One tyrosine stands out at this site. It lies on a helix of the target, ribosome-binding factor A from Petrotogaceae (the chain shown may be only one domain of it), and the binder's second and third helices both lean on it. The binder is a 94-residue, three-helix miniprotein.

Target sequence: MSEFRKKMIESEIMKLFNKSYYTLRDPELKGHMVNTNYVKLAKDKSYVDVYVSALDGDMEKIVKKLNKAQGFFRKIIAENIRMFKVPEVRFHIDQGLQASVKVHKLLDSIEYSDENKDEQDDKSDE

Starting binder sequence: EEEEEEEEEEEEEEFEEGKSKEEILEQLRQDIEEIIRLILRLIRALRRLKRRLREAEGEEREEIERMIERVERAIAFLLRMLRSNLRIYEDFKQ

Predicted structure:
């Protein structure tokens, strides 16, 4: 498979999966903004590795849920992408973004620190 | 007893589908708005961290530099998510 075609399939899978997260009523996905960041299709097309993140969710629970639903995602691929063989779908936590994905915690720590620092400066005059 | 790794056919959890187009578009609108608000808060936090950096030394300086990197990565992530959500919104609106 050419590198160009492989990258096109990976991009299409990413778009299809990101759209699918909005069609579902699953409580583990609700409000967490689950996103597929990138996709790696195996050279022999036997599997596709899908790397996901979420805004504030428990990523281990989310990934476990997604992996239990592999058949649903394989069906999306089969219905929308012409491939000789439908790959096995394996979901993973995107470790490269994990530390920065918890945006609310990051903002809270910065904003809380600033408030305490400002209050501490006022109080230290006493 | 015979101990086999029984590969029970893993019961595939079915995702509950059935959201209407209107529900999907409303959720996308809400998510897009929240992403924008978070980006603006991160930009403000970045500005404050950069001001603190000018006065910081030693370990405090290194900690602020690590915070700046984390904020910049969060902004990049949210911009990517915003772009994806806008594309999805356009797809459903048609």
């Amino acid at each position: 498979m050419s590198e160009f075609r492989k990258k096109m399939i990976e991009s299409e899978i990413m778009k299809l999966f990101n759209k699918s997260y909005y069609t579902l009523r699953d409580p583990e996905l609700k409000g967490h903004m689950v996103n597929t960041n990138y996709v790696k299709l195996a050279k022999d097309k036997s599997y596709v590795d899908v790397y996901v993140s979420a805004l504030d969710g428990d990523m281990e629970k989310i990934v476990k849920k997604l992996n239990k639903a592999q058949g649903f995602f394989r069906k999306i691929i089969a219905e929308n992408i012409r491939m000789f063989k439908v790959p096995e779908v394996r979901f993973h936590i995107d470790q490269g973004l994990q530390a920065s994905v918890k945006v609310h915690k990051l903002l809270d720590s910065i904003e809380y620190s600033d408030e305490n620092k400002d209050e501490q400066d006022d109080k230290s005059d006493e | 007893e015979e101990e086999e790794e029984e590969e029970e056919e893993e019961e595939e959890e079915e995702f509950e589908e059935g959201k209407s187009k209107e529900e999907i578009l409303e959720q996308l609108r809400q998510d897009i708005e929240e992403i924008i608000r978070l980006i603006l808060r991160l930009i403000r936090a970045l500005r404050r961290l950069k001001r603190r950096l000018r006065e910081a030394e030693g370990e405090e300086r290194e900690e602020i530099e690590r915070m700046i990197e984390r904020v910049e990565r969060a902004i990049a992530f949210l911009l990517r998510m915003l772009r994806s959500n806008l594309r999805i919104y356009e797809d459903f609106k048609q």

That tyrosine is the target's Tyr22. In the starting design it touches binder residues Ile24, Gln27, Leu28, Asp31, Asn85 and Ile88. Around it lie a charged loop (Arg25, Asp26, Lys30), a patch with Lys65, Lys68, Ala69 and Phe72, and a greasy stretch running from Met33 and Leu55 to Leu107 and Ile110.

Every structure and verdict below is a prediction model's opinion of the interface; nothing here was measured at the bench. Each round tests one or two substitutions on the working design, the best version so far, and they are kept only if the prediction improves. Try answering each question before reading on.

Round 1: positions 11 and 92

Q: Is the p.Glu11Tyr/p.Phe92Trp variant worse at binding than the working design, here the starting binder?

A: No, it is predicted to be better, and both substitutions are carried forward. On helix 1, Glu11 only grazes the target's Lys68; Tyr11 hydrogen-bonds to Asp26 and packs on Asp26, Lys65, Lys68 and Ala69. Near the end of helix 3, Phe92 packs on the target's Lys19; Trp92 adds Thr23 and a hydrogen bond to the backbone of Lys19. Larger aromatic side chains that can also hydrogen-bond probably help, but the round cannot divide the credit.

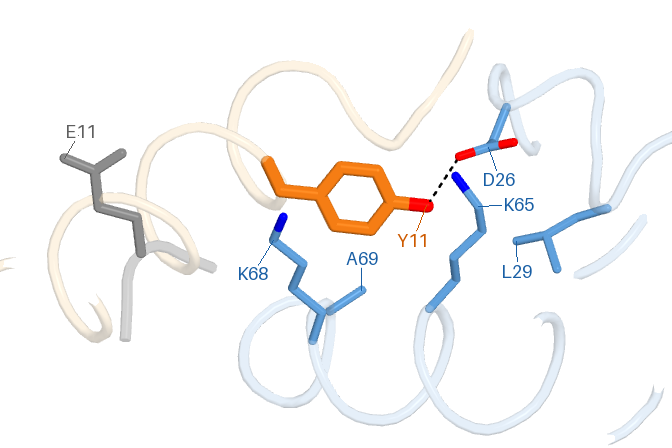
Close-up of p.Glu11Tyr, old side chain gray and new one orange, with target residues Asp26, Leu29, Lys65, Lys68 and Ala69 in blue. These views use one predicted model apiece and draw its polar contacts as dashes; some don't hold up in repeat predictions, and the text doesn't count them.

Round 2: position 12

Q: Should p.Glu12Asp be avoided?

A: Yes, predicted binding drops, so Glu12 stays. On helix 1, Glu12 packs on the target's Ala69 and Gly71 and hydrogen-bonds to the backbone of Gly71. Asp12 keeps the negative charge but holds no lasting contact. The likely reason is reach: aspartate is one carbon shorter. Neighboring Tyr11 also loses its contacts with the target's Asp26.

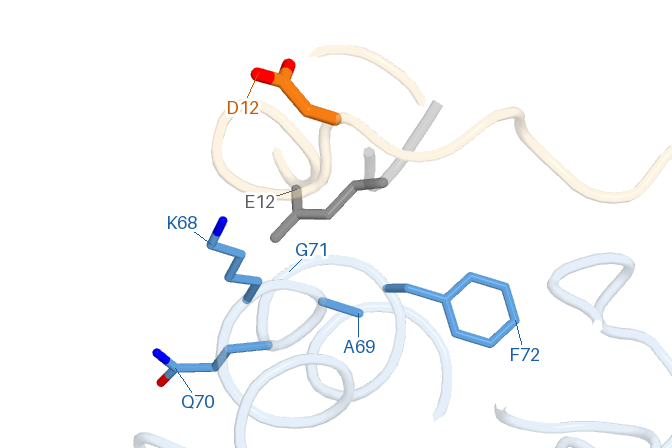
Close-up of p.Glu12Asp with target residues Lys68, Ala69, Gln70, Gly71 and Phe72.

Round 3: position 28

Q: Could you give me your best estimate of whether p.Leu28Ile strengthens, weakens or preserves binding to the target?

A: Strengthens, by this computed estimate, and Ile28 joins the working design. The position sits on helix 2 against the target's Tyr22, and both side chains pack there. Leucine and isoleucine are equally greasy and the same size, differing only in where they branch, so the listed contacts do not explain the gain.

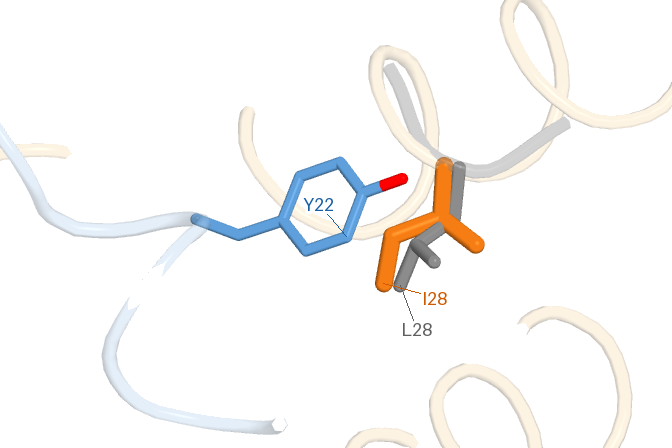
Close-up of p.Leu28Ile beside the target's Tyr22.

Round 4: position 70

Q: Is p.Arg70Gln expected to increase the affinity of the binder for the target?

A: No; no change is expected, and Arg70 remains. This helix 3 residue packs on the target's Leu106, and Gln70 does the same. Arginine's positive charge has no partner here, which may be why giving it up costs nothing.

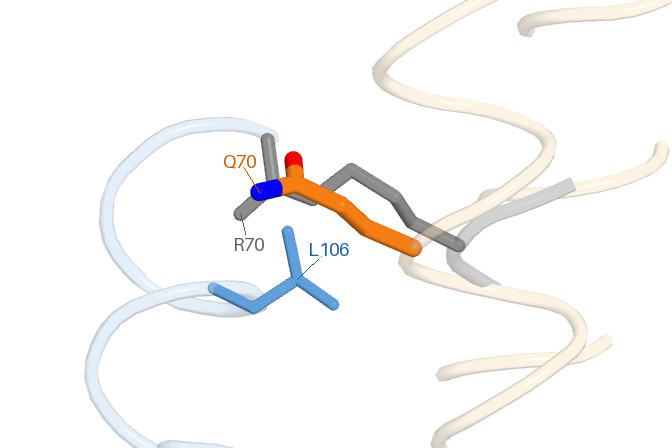
Close-up of p.Arg70Gln beside the target's Leu106.

Round 5: positions 12 and 42

Q: Is it correct to say that the p.Glu12Met/p.Leu42Phe variant outperforms the working design in binding the target?

A: Incorrect; the two are predicted to be on par, and the working design stands. Glu12 packs on the target's Ala69 and hydrogen-bonds to the backbone of Gln70 and Gly71. Met12 gives up those bonds but packs on Ala69, Gly71 and Phe72, so a long greasy side chain may make up for them. On helix 2, Leu42 touches the target's Leu107, while Phe42 spreads over Val103, Leu106 and Leu107. Elsewhere, Ala45 loses its packing on the target's Ile110 and Val71 its packing on Leu106.

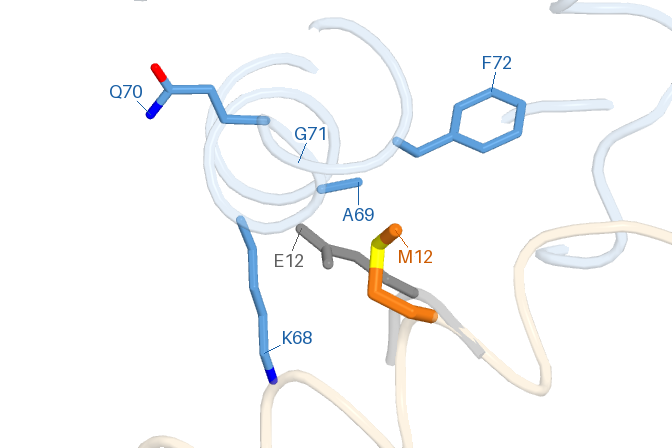
Close-up of p.Glu12Met with target residues Lys68, Ala69, Gln70, Gly71 and Phe72.

Round 6: positions 12 and 14

Q: What happens to binding if we go with p.Glu12Val/p.Glu14Arg?

A: It gets much weaker, according to the prediction, and neither substitution is kept. Before, Glu12 holds the target's Ala69, Gln70 and Gly71, and the backbone of Glu14 hydrogen-bonds to Arg25. Afterwards the model cannot place either residue reliably against the target. One plausible factor is charge: Arg14 brings a positive group close to the target's own Arg25. The pair is tested together, so the blame stays shared.

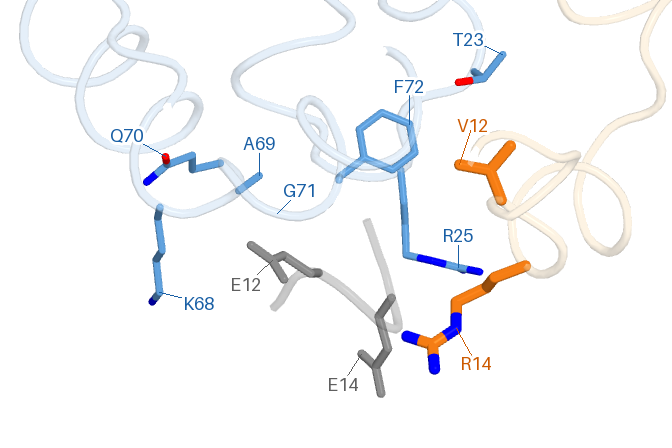
Close-up of p.Glu12Val/p.Glu14Arg, laid onto the earlier pose, with target residues Thr23, Arg25, Lys68, Ala69, Gln70, Gly71 and Phe72.

Round 7: position 42

Q: Is the p.Leu42Ala variant worse at binding than the working design?

A: No, the prediction rates them comparable, and Leu42 stays. Leu42 packs on the target's Leu107 from helix 2, and the much smaller Ala42 still does. Nearby, the binder's Arg41 picks up a salt bridge with the target's Asp108, which may offset the lost bulk.

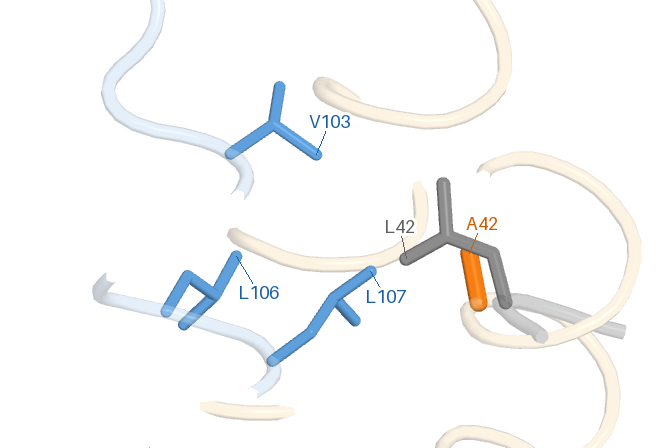
Close-up of p.Leu42Ala with target residues Val103, Leu106 and Leu107.

Round 8: position 92

Q: Should p.Trp92Gln be avoided?

A: Yes, predicted binding drops sharply, and Trp92 is retained. Near the end of helix 3, Trp92 packs on the target's Lys19 and Thr23 and hydrogen-bonds to the backbone of Lys19. Gln92 keeps only a hydrogen bond to Lys19. The loss of a broad aromatic surface is the likeliest cause. The binder's Asp91 also comes away from Lys19.

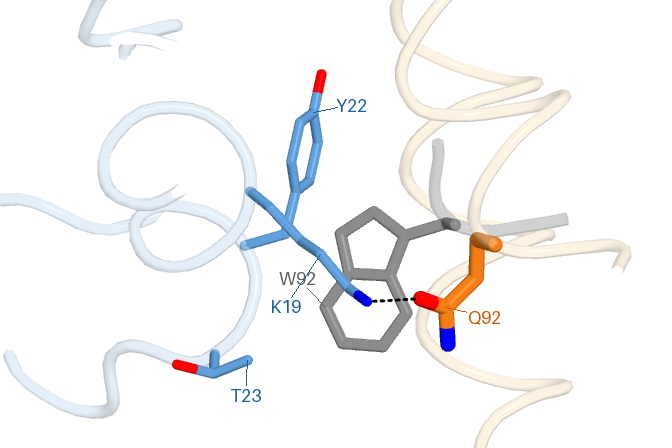
Close-up of p.Trp92Gln with target residues Lys19, Tyr22 and Thr23.

Round 9: position 81

Q: Could you give me your best estimate of whether p.Met81Tyr strengthens, weakens or preserves binding to the target?

A: Weakens, by this modelled estimate, so Met81 stays. On helix 3, Met81 packs on the target's Met33 and Leu55. Tyr81 gains hydrogen bonds to Ser53 and to the backbone of Met33, Ser53 and Ala54, yet loses Leu55. On paper that looks richer, so the contact list does not account for the drop; a rigid ring may simply suit this greasy spot less well than flexible methionine.

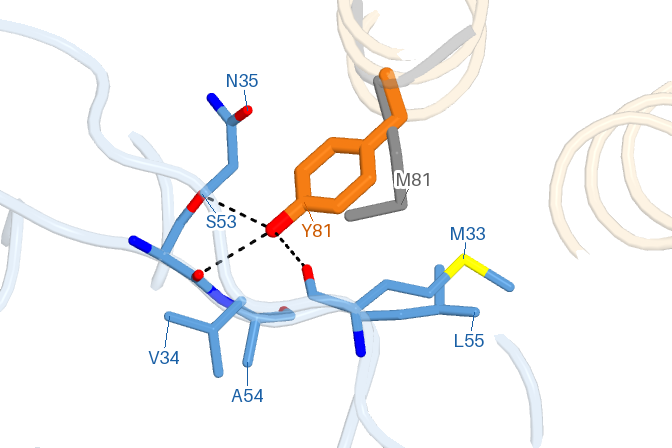
Close-up of p.Met81Tyr with target residues Met33, Val34, Asn35, Ser53, Ala54 and Leu55.

Round 10: positions 11 and 81

Q: Is p.Tyr11Phe/p.Met81Ile expected to increase the affinity of the binder for the target?

A: No; a decrease is expected, and the working design is unchanged. Phe11 still packs on the target's Lys65, Lys68 and Ala69, but without tyrosine's hydroxyl it has no hydrogen bond to Asp26. Ile81 trades Met33 and Leu55 for Asn35, a polar neighbor. Either loss could matter, and this round does not separate them.

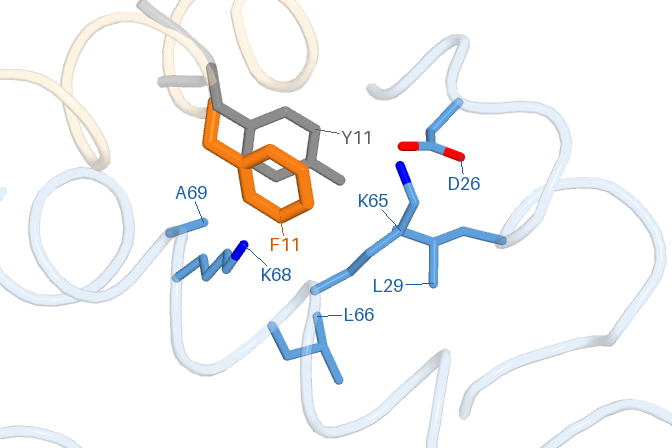
Close-up of p.Tyr11Phe with target residues Asp26, Leu29, Lys65, Leu66, Lys68 and Ala69.

Round 11: positions 11 and 80

Q: Is it correct to say that the p.Tyr11Met/p.Arg80Asn variant outperforms the working design in binding the target?

A: Incorrect; it is predicted to underperform, and both original residues stay. Met11 merely brushes the target's Lys65 and Ala69, where Tyr11 also reaches Asp26 and Lys68. On helix 3, Arg80 packs on the target's Leu97, while the shorter Asn80 makes only faint contact with Asn35, Asn37 and Leu97. Both positions lose grip, probably because both side chains get smaller, and the cost cannot be assigned to one.

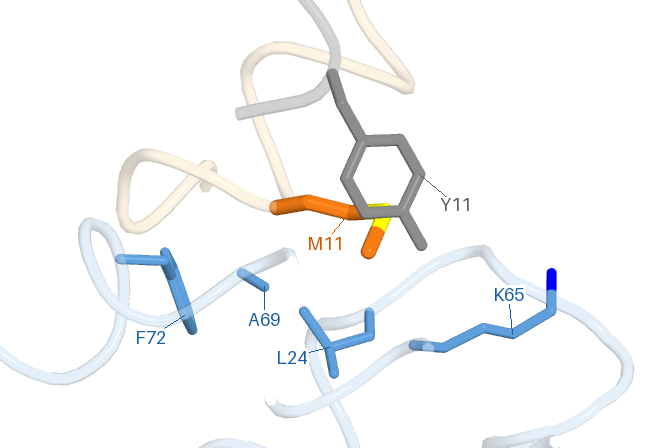
Close-up of p.Tyr11Met with target residues Leu24, Lys65, Ala69 and Phe72.

Round 12: position 12

Q: What happens to binding if we go with p.Glu12Val?

A: It gets weaker, in the model's view, and Glu12 is kept. This is the valine of round 6 without its partner, and the drop is smaller here. Val12 has no lasting contact where Glu12 held Ala69, Gln70 and Gly71 of the target. Like aspartate, valine is probably too short to reach. Backbone hydrogen bonds from the binder's Glu14 and Phe15 to the target's Arg25 vanish too.

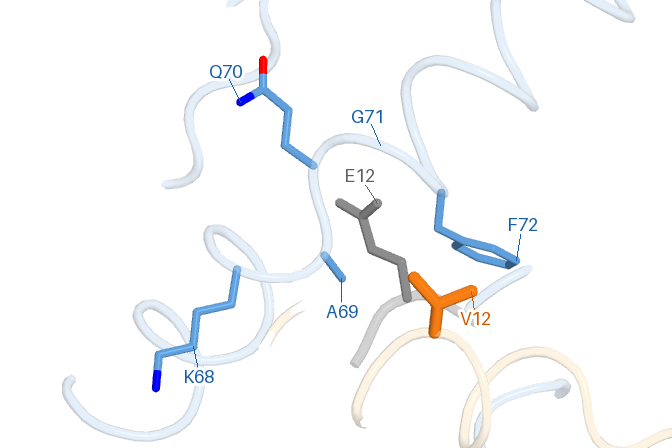
Close-up of p.Glu12Val with target residues Lys68, Ala69, Gln70, Gly71 and Phe72.

Round 13: position 28

Q: Is the p.Ile28Arg variant worse at binding than the working design?

A: Yes, far worse by prediction, so Ile28 remains. Arg28 still packs on the target's Tyr22 and even gains a hydrogen bond to the backbone of Asn18. The likely trouble is a long, charged side chain in a place that suits a compact greasy one, with the target's Lys19 nearby. Several contacts between the binder's loop and the target's Thr23 and Arg25 disappear as well.

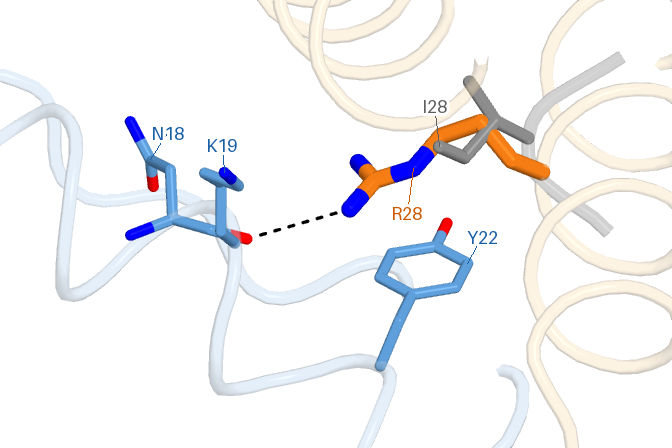
Close-up of p.Ile28Arg with target residues Asn18, Lys19 and Tyr22.

Round 14: positions 17 and 34

Q: Should p.Glu17Val/p.Glu34Asp be avoided?

A: Yes, predicted binding drops, and both glutamates stay. In the loop after helix 1, Glu17 forms a salt bridge with the target's Lys30; Val17 cannot, though it packs on Thr23, Leu24 and Arg25. On helix 2, Glu34 packs on the target's Met33, which the shorter Asp34 hardly reaches. The lost charge pairing is a reasonable suspect, but the two changes are not separated.

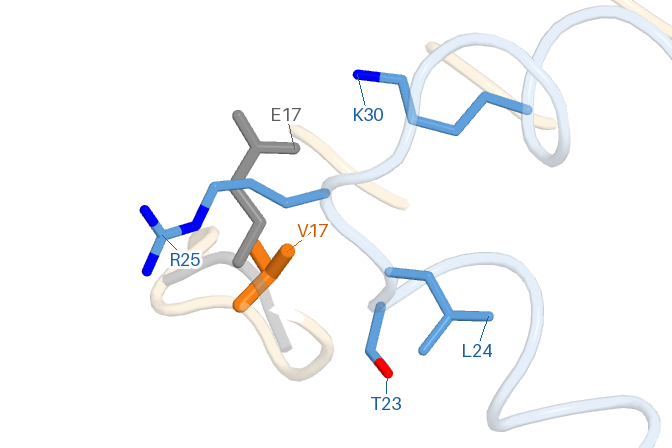
Close-up of p.Glu17Val with target residues Thr23, Leu24, Arg25 and Lys30.

Round 15: positions 60 and 74

Q: Could you give me your best estimate of whether p.Glu60His/p.Ala74Val strengthens, weakens or preserves binding to the target?

A: Preserves it, by this predicted estimate, and the working design carries on. Both positions are on helix 3. Residue 60 has no lasting contact with the target before or after. Ala74 lightly touches Val101 and Leu106; the larger Val74 packs on Val103 and Leu106. The extra greasy contact is apparently too small to register.

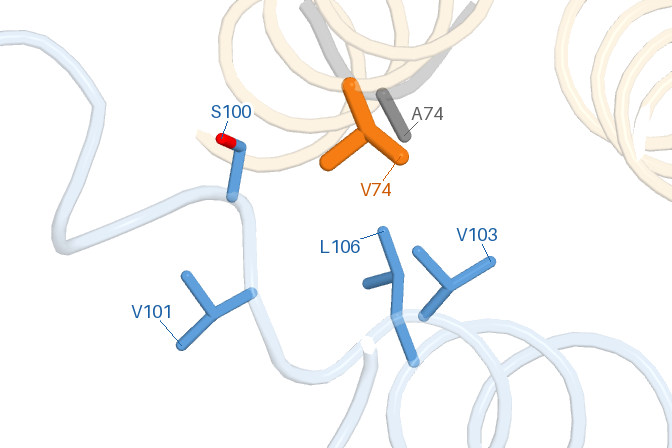
Close-up of p.Ala74Val with target residues Ser100, Val101, Val103 and Leu106.

Round 16: position 67

Q: Is p.Met67Tyr expected to increase the affinity of the binder for the target?

A: No; no change is expected, and Met67 stays. At the start of the helix 3 contact surface, Met67 packs on the target's Ile110. Tyr67 keeps that and adds Leu106. Both side chains are large enough to cover Ile110, which may be all this spot asks for.

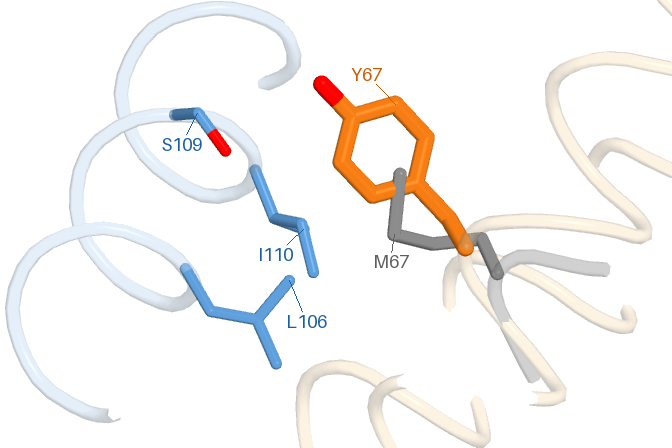
Close-up of p.Met67Tyr with target residues Leu106, Ser109 and Ile110.

Round 17: positions 2 and 85

Q: Is it correct to say that the p.Glu2Asn/p.Asn85Leu variant outperforms the working design in binding the target?

A: Correct; it is predicted to bind better, and both substitutions are carried forward. On helix 3, Asn85 hydrogen-bonds to the target's Tyr22, whereas Leu85 packs on it. A greasy side chain probably suits the aromatic ring better. Residue 2, on helix 1, has no lasting contact either way, so position 85 is the likelier source, though the round does not prove it. The binder's Ile24 also gains packing on Tyr22, and Ile35 on Leu55.

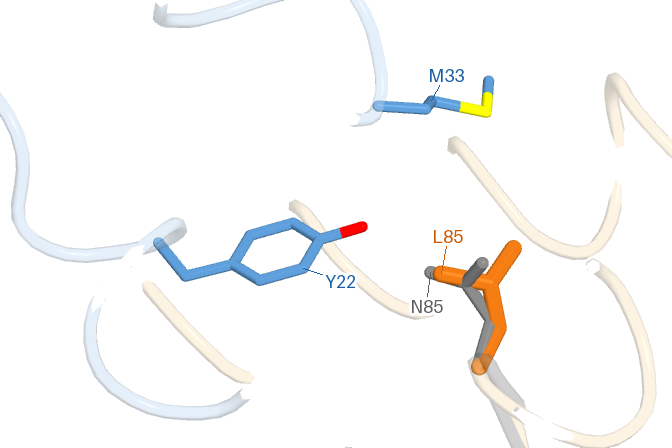
Close-up of p.Asn85Leu with target residues Tyr22 and Met33.

Round 18: position 7

Q: What happens to binding if we go with p.Glu7Trp?

A: It gets much weaker, the model predicts, and Glu7 stays. On helix 1, Glu7 only skims the target's Lys68, so little contact is at stake. With Trp7, the model no longer settles on a trustworthy placement. The contacts do not explain so large a drop; swapping a small charged residue for a big greasy one may disturb more than this position.

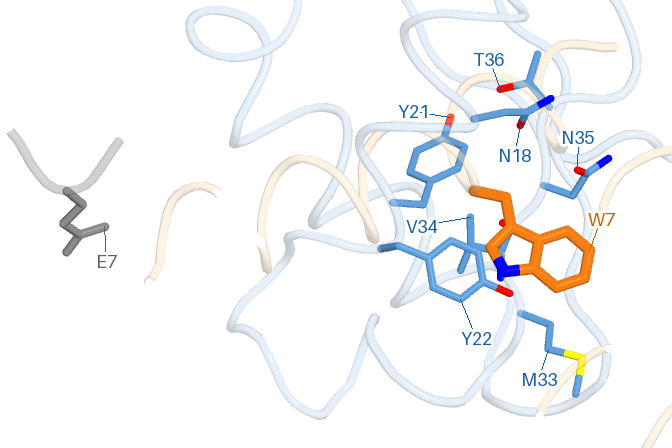
Close-up of p.Glu7Trp, laid onto the earlier pose, with target residues Asn18, Tyr21, Tyr22, Met33, Val34, Asn35 and Thr36.

Round 19: position 88

Q: Is the p.Ile88Thr variant worse at binding than the working design?

A: No, they are predicted to be comparable, and Ile88 is kept. On helix 3, Ile88 packs on the target's Asn18 and Tyr22; Thr88 packs on Lys19 and Tyr22. The two side chains have a similar branched shape, and contact with Tyr22 survives, which may be why the more polar threonine is tolerated.

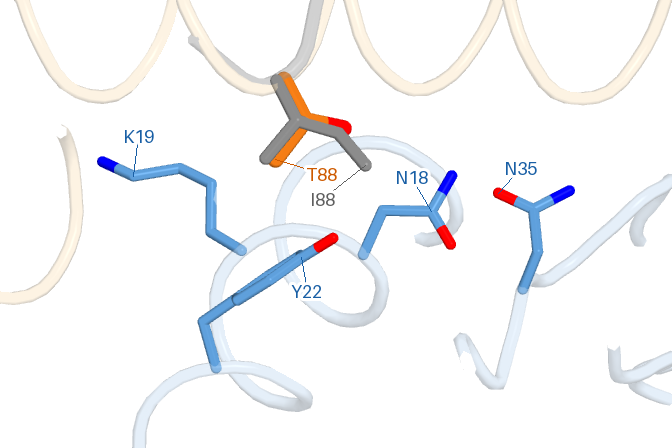
Close-up of p.Ile88Thr with target residues Asn18, Lys19, Tyr22 and Asn35.

The best design

The best design overall is the one from round 17. It differs from the start by p.Glu2Asn/p.Glu11Tyr/p.Leu28Ile/p.Asn85Leu/p.Phe92Trp, and it is predicted to bind far better than the starting binder.

Final binder sequence: ENEEEEEEEEYEEEFEEGKSKEEILEQIRQDIEEIIRLILRLIRALRRLKRRLREAEGEEREEIERMIERVERAIAFLLRMLRSLLRIYEDWKQ

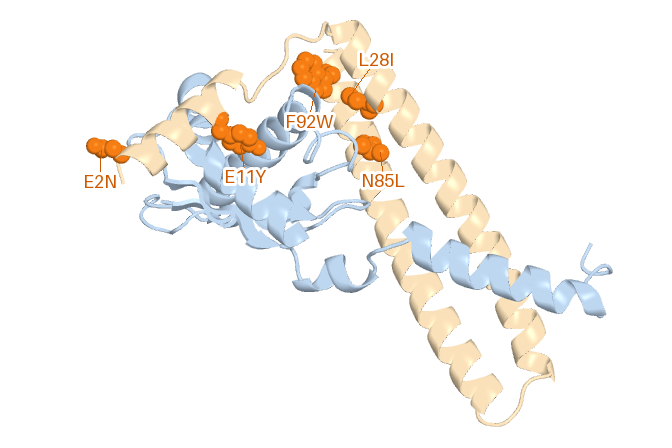
The whole final complex, target pale blue and binder pale orange, with the side chains that differ from the start as orange spheres.

What this target wants from a binder

Q: Which positions carry the interface, and what does each need?

A: Around the target's Tyr22, the predictions favor compact greasy side chains. Isoleucine at 28 beats leucine, and arginine there is very costly. Leucine at 85 looks better than asparagine, although it arrived with a change at 2. Position 88 accepts isoleucine or threonine.

Beside the target's Lys19 and Thr23, position 92 wants a broad aromatic. Glutamine does badly, and tryptophan appears in the best design, though its gain over phenylalanine came along with Tyr11.

Facing the target's Lys65, Lys68 and Ala69, tyrosine at 11 is favored with some doubt, since each alternative was tried with a second change. Position 12 needs reach: glutamate works, aspartate and valine fall short, and methionine held level alongside Phe42. In the loop, Glu17 pairs with the target's Lys30 and seems worth keeping, though it was tested only together with position 34.

Along the greasy stretch, methionine at 81 is preferred to tyrosine. Positions 42, 67, 70 and 74 tolerate change, so they are poor places to look for large gains.

Q: What should be avoided?

A: The predictions speak against short side chains at 12, a charged one at 28, the loss of the aromatic at 92, and tryptophan at 7. They also warn against counting contacts: Tyr81 and Arg28 both gained hydrogen bonds and were still predicted to bind less well.